Scientist: The target is a Kribbella protein of the catechol 2,3-dioxygenase-like lactoylglutathione lyase family, possibly just one domain, and our design is a 94-residue minibinder.

Target sequence: MIAVTDVEKSSAWYCELLGAASGHGGPEYEQIVVDGELILQLHRKESEHHHGTIGDPDQPLGNGVALWFGLASPDSTGPLDSAGSPASLREAAARAAAMGATIQTGVHLNPNAHHHELWLRDPDGYLVVLAS

Starting binder: KVRLEYIQFDFNKLSKAQKKFLRNIIKEAEEKNPDVEPDVTKILEDGSGNPIIYIRQKQISKDTVELEIKVEYEDEDGVKEVVFLFIEIDDGYQ

Predicted structure:
């Protein structure tokens, strides 16, 4: 789960980026769902949790936090460019640009992890990594 | 199909509230896994070795999740890691 400033805004951001759907809705709590499976929960930053308050009003929420999403991309689900980057990541980068999302680092190979990555910042500054 | 693989926390860059939240989770995880070494709670109190925390979540039922928590830190011998498993009730609907 993560704390966010505006649950409905962040829900729309993740749903458009990931091709996901809202599983709950409303301004307090959200479940981001793909194919009936919960993948991420959003809580309004002022919410109480049994381990404590999840947000700090004096600091950026996403600082030091990264969300790692895997895109299912078997051997080759579409044409690769000359650097071998997956079409799924290039399409996600295009969606990110079209929706005005902050792209921190475009599609690139991570040689240590042996996959490609796309690095974005969500509305609260969380690092969002899509890997394929 | 998209799935969330894990959430990664660079502990020393987190806010005070986030640090407290994670220390509380780790303290509970250590209490339920008493055979685990080293004392991760102490490492997180002063941020020694630049700890990186990875949390992986798996939905078990409508309101129950399993958390796998990995803490990586560096000492004089290199990168070390400690892993905990922890069952949590998802209270987002309660």
């Amino acid at each position: 789960m993560i704390a966010v400033t505006d649950v409905e805004k962040s829900s729309a951001w993740y749903c458009e980026l990931l091709g996901a759907a809202s599983g709950h809705g409303g301004p307090e709590y959200e479940q981001i769902v793909v194919d009936g499976e919960l993948i991420l929960q959003l809580h309004r930053k002022e919410s109480e949790h049994h381990h404590g308050t999840i947000g700090d009003p004096d600091q950026p929420l996403g600082n030091g936090v990264a969300l790692w999403f895997g895109l299912a991309s078997p051997d080759s689900t579409g044409p690769l460019d000359s650097a071998g980057s997956p079409a799924s990541l290039r399409e996600a980068a295009a969606r990110a640009a079209a929706m005005g999302a902050t792209i921190q680092t475009g599609v690139h190979l991570n040689p240590n992890a042996h996959h490609h990555e796309l690095w974005l910042r969500d509305p609260d500054g969380y690092l969002v990594v899509l890997a394929s | 199909k998209v799935r969330l693989e894990y959430i990664q926390f660079d502990f020393n860059k987190l806010s005070k509230a986030q640090k407290k939240f994670l220390r509380n989770i780790i303290k509970e995880a250590e209490e339920k896994n008493p055979d685990v070494e080293p004392d991760v709670t102490k490492i997180l109190e002063d941020g020694s070795g630049n700890p990186i925390i990875y949390i992986r979540q798996k939905q078990i039922s409508k309101d129950t999740v399993e958390l796998e928590i990995k803490v990586e830190y560096e000492d004089e011998d290199g990168v070390k890691e400690v892993v905990f498993l922890f069952i949590e009730i998802d209270d987002g609907y309660q």

Where does it sit?

Colleague: Its first strand pairs with the target's backbone from Gly64 to Ala72, and its first helix lies against loops spanning the target's His49 to Leu61. All the structures are computed, as are the binding outcomes drawn from them; nothing is measured.

Scientist: The first round is F9V, in that strand. What happens?

Colleague: It is predicted to weaken binding. The binder's Phe9 rests on the target's Val65, whereas valine only grazes Val65 and Gly64. The shorter side chain probably fills this spot less well.

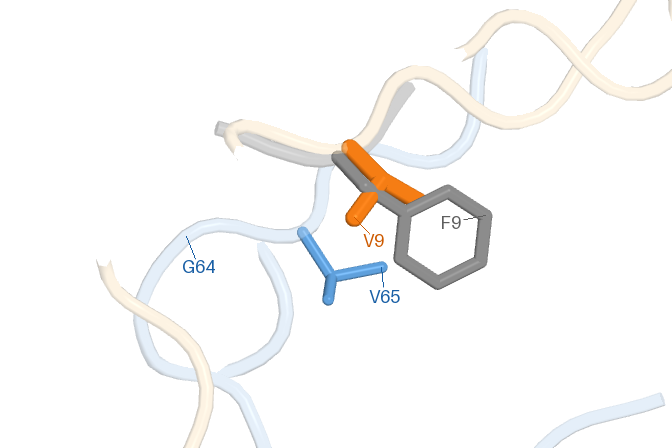
F9V beside the target's Gly64 and Val65, with the old side chain gray, the new one orange and target residues blue. Dashes in these pictures mark polar contacts in a single prediction; the discussion ignores those that don't recur across predictions.

Scientist: And K16T, in the first helix?

Colleague: Computed binding is about the same. Lysine hardly reaches the target's Asp56, while threonine hydrogen-bonds with Asp56 and Gln59, partly through backbone. Such bonds may merely replace bonds to water. The starting design remains the current lead.

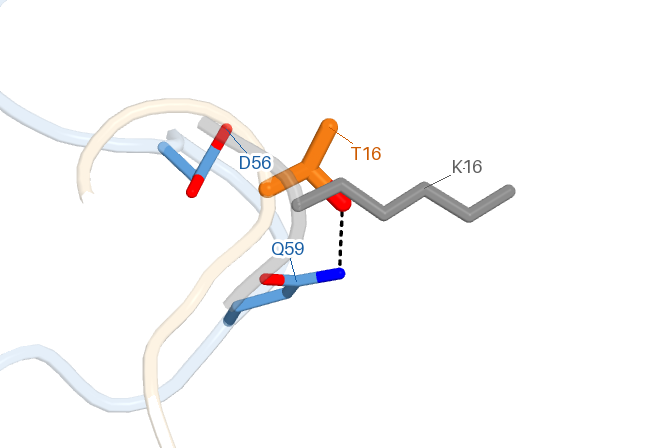
K16T with the target's Asp56 and Gln59.

Scientist: What about F21Y, further along that helix?

Colleague: It comes out ahead in the prediction and becomes the current lead. Both rings lie against the target's His49, His51 and Ile54, so the contacts don't explain the gain. Tyrosine's hydroxyl may suit the partly polar surroundings.

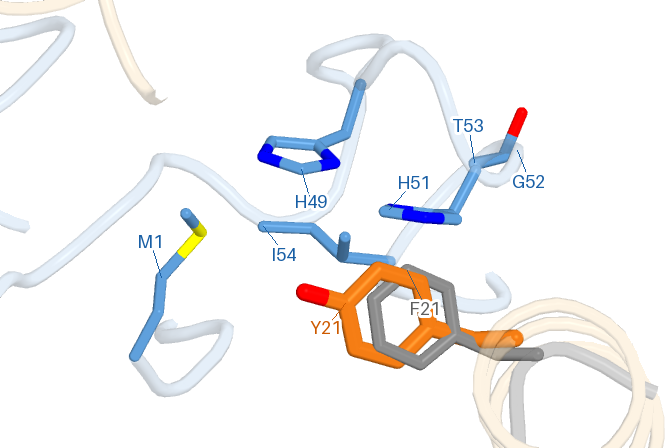
F21Y among the target's Met1, His49, His51 and Ile54.

Scientist: With Tyr21 carried forward, how does I7G fare in the first strand?

Colleague: Predicted affinity decreases. Isoleucine only brushes the target's Met1, Ile2, Val65, Ala66 and Leu67, and glycine keeps faint contact with the last two. Those light touches may add up, or flexible glycine may loosen the strand.

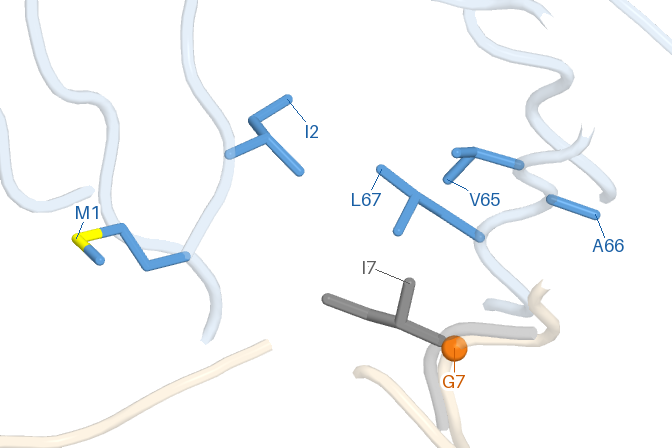
I7G near the target's Met1, Ile2, Val65, Ala66 and Leu67.

Scientist: And L4A, in the same strand?

Colleague: It comes out level in the prediction. Leucine sits against the target's Leu67 and Phe69, and alanine against Ile39 and Phe69. A small nonpolar group seems enough for this hydrophobic patch, though the current lead keeps leucine.

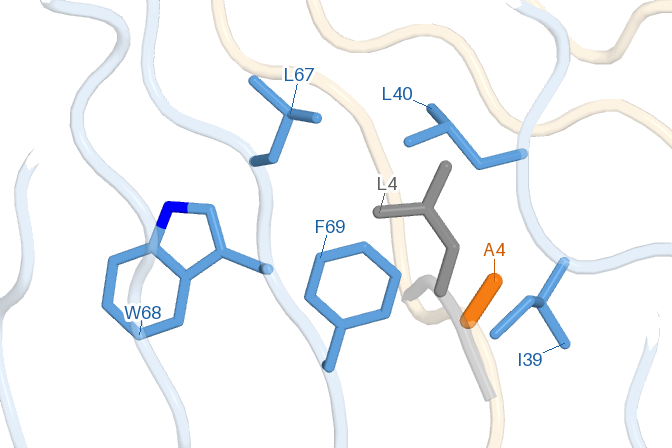
L4A with the target's Ile39, Leu67 and Phe69.

Scientist: What does F9L do?

Colleague: That variant is expected to be a weaker binder. Leucine still meets the target's Val65, so the contact alone doesn't account for it. Since valine also falls behind, I infer that phenylalanine's size or flat ring matters.

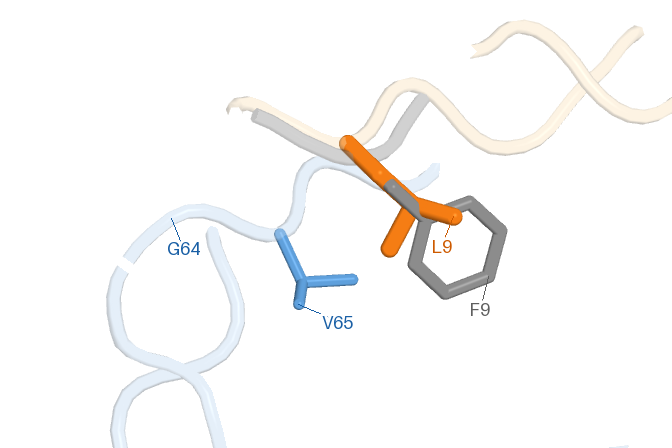
F9L beside the target's Gly64 and Val65.

Scientist: How about Q94A, at the binder's C-terminus?

Colleague: Predicted affinity hardly moves. Glutamine skims the target's His24, Tyr29 and Gln31, and alanine makes no consistent contact. There is apparently little to lose here.

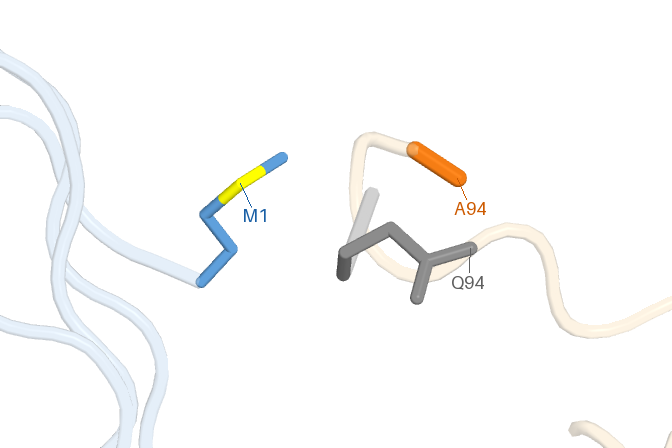
Q94A and the target's Met1, with the old binder laid onto the new pose.

Scientist: And Y93L, in the loop next to it?

Colleague: Computed binding holds steady. Tyrosine leans on the target's Met1, Tyr29, His43 and His49, while leucine scarcely reaches Tyr29. The lost packing seems to count for little, perhaps because chain ends tend to be mobile.

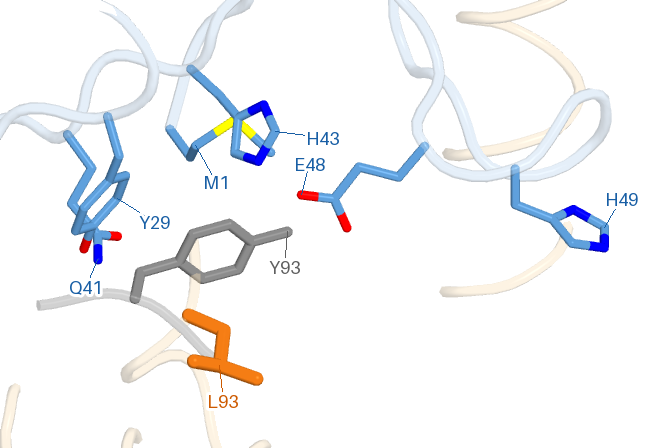
Y93L near the target's Met1, Tyr29, His43 and His49.

Scientist: Back in the first strand, what comes of Y6R?

Colleague: It is predicted to leave binding much as it is. Both residues pair backbone to backbone with the target's Trp68 and lie against it. Arginine's long chain and flat charged group can plausibly cover a tryptophan as tyrosine does.

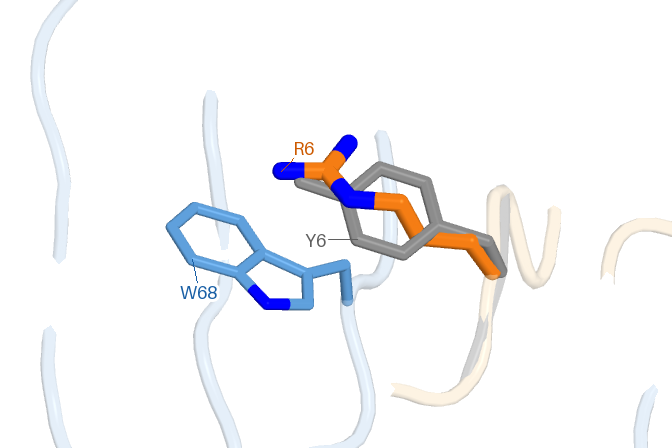
Y6R against the target's Trp68.

Scientist: What about K1R, at the N-terminus?

Colleague: Predicted affinity stays about the same. Lysine forms a salt bridge with the target's Glu37; arginine bridges to Asp35 instead and rests against it. Both keep the backbone bond to the target's Ala72, so this looks like an even trade of acidic partners.

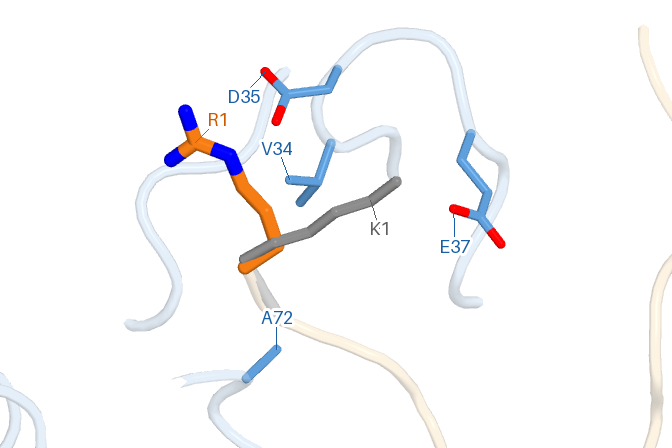
K1R with the target's Asp35, Glu37 and Ala72.

Scientist: How does N24T do in the first helix?

Colleague: It ties with the current lead in the prediction. Threonine keeps asparagine's packing on the target's His51 but loses the hydrogen bond to its backbone. The binder's Ile25 and Glu28 also let go of His51, so these particular contacts appear dispensable.

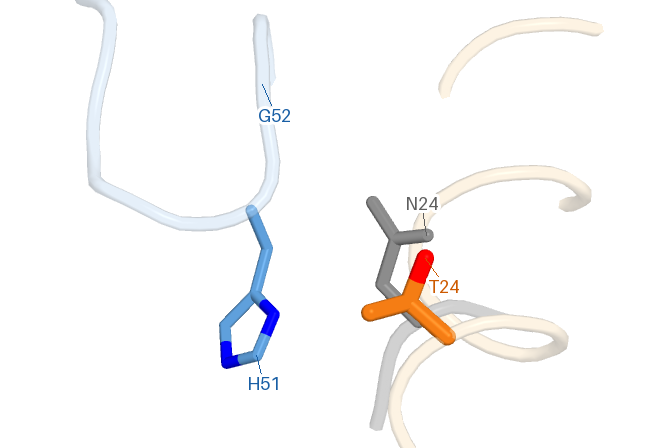
N24T beside the target's His51 and Gly52.

Scientist: And the substitution Q94N?

Colleague: No real change in binding is expected. The shorter asparagine gives up glutamine's glancing contacts with the target's His24, Tyr29 and Gln31. As with alanine, their absence seems harmless.

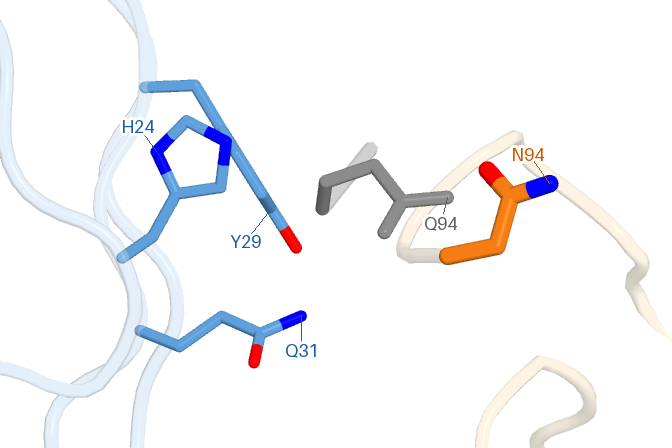
Q94N near the target's His24, Tyr29 and Gln31.

Scientist: What happens with K13Q, in the loop before the first helix?

Colleague: Computed binding is essentially unchanged. Glutamine stays against the target's Gly64 but lacks lysine's backbone hydrogen bond to Asn63. Neither that bond nor the positive charge looks necessary.

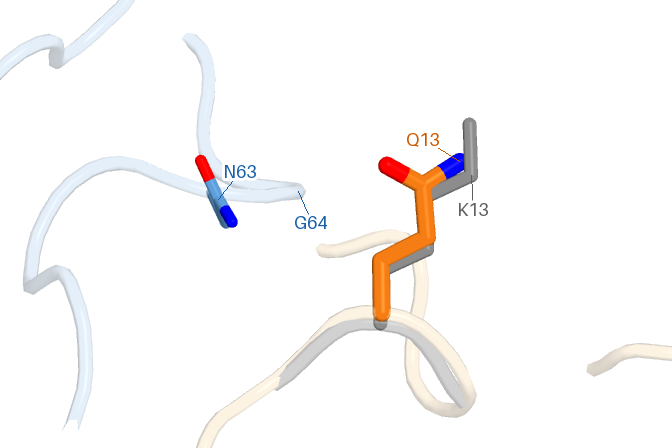
K13Q with the target's Asn63 and Gly64.

Scientist: And L4F?

Colleague: It comes out even in the prediction. Phenylalanine touches the target's Ile39 and Phe69, where leucine touches Leu67 and Phe69. Together with alanine, this suggests the position accepts nonpolar side chains of very different sizes.

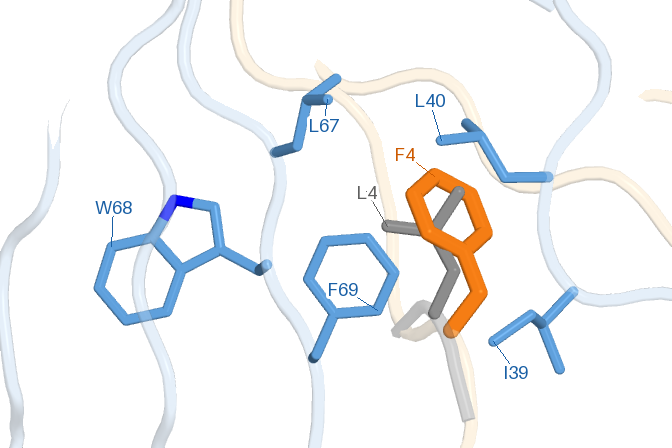
L4F with the target's Ile39, Leu67 and Phe69.

Scientist: What does E5P do, one position along?

Colleague: Computed binding goes down. Glutamate pairs backbone to backbone with the target's Trp68 and lies against Gly70. Proline contacts Ile39 and Phe69 instead, and the binder's Leu4 loses its packing on the target's Leu67 and Phe69. Proline has no amide hydrogen and restricts the backbone, so it probably disrupts the strand pairing.

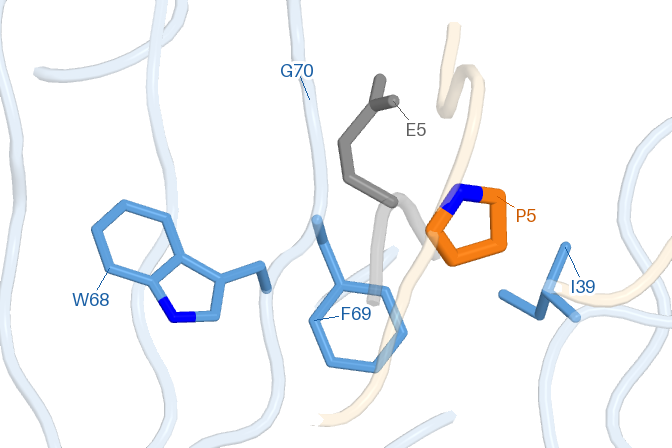
E5P among the target's Ile39, Trp68, Phe69 and Gly70.

Scientist: And D91I, in the C-terminal loop?

Colleague: It is predicted to strengthen binding, so it is kept. Aspartate has no lasting contact, whereas the isoleucine's backbone hydrogen-bonds to the target's Tyr29 and Gln31. The binder's Ser15 and Lys16 also gain bonds to the target's Asp56. Isoleucine's side chain cannot form hydrogen bonds, so the benefit may come from reshaping the loop or removing a negative charge near an acidic target.

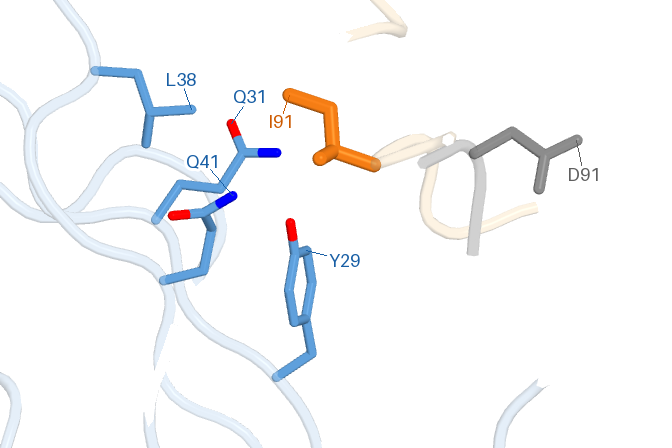
D91I with the target's Tyr29, Gln31, Leu38 and Gln41, the old binder laid onto the new pose.

Scientist: Which design is best overall?

Colleague: The one combining F21Y and D91I. It is expected to be a far stronger binder than the start, and its interface is predicted with confidence.

Final binder: KVRLEYIQFDFNKLSKAQKKYLRNIIKEAEEKNPDVEPDVTKILEDGSGNPIIYIRQKQISKDTVELEIKVEYEDEDGVKEVVFLFIEIDIGYQ

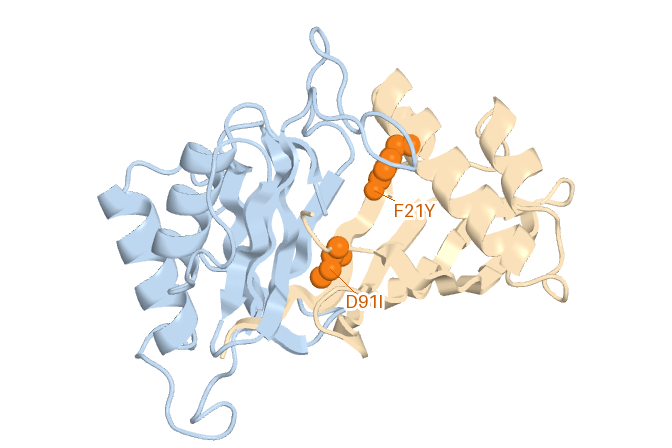
The final complex, target pale blue and binder pale orange, with side chains that differ from the start as orange spheres.

Scientist: So what does this target want from a binder?

Colleague: The predictions favor an intact first strand paired along the target's Gly64 to Ala72. In that strand they favor phenylalanine at binder position 9 over the target's Val65, and isoleucine at 7 beside Leu67. They also prefer tyrosine at 21, against the target's His51 and Ile54, and isoleucine over aspartate at 91, near Tyr29 and Gln31.

Position 4 takes small or large nonpolar residues, 6 takes tyrosine or arginine, and 1 takes lysine or arginine. Positions 13, 16, 24, 93 and 94 tolerate the substitutions tried, so gaining or losing a contact need not shift predicted affinity. What to avoid, by these predictions, is proline at 5, glycine at 7, and valine or leucine in place of the ring at 9.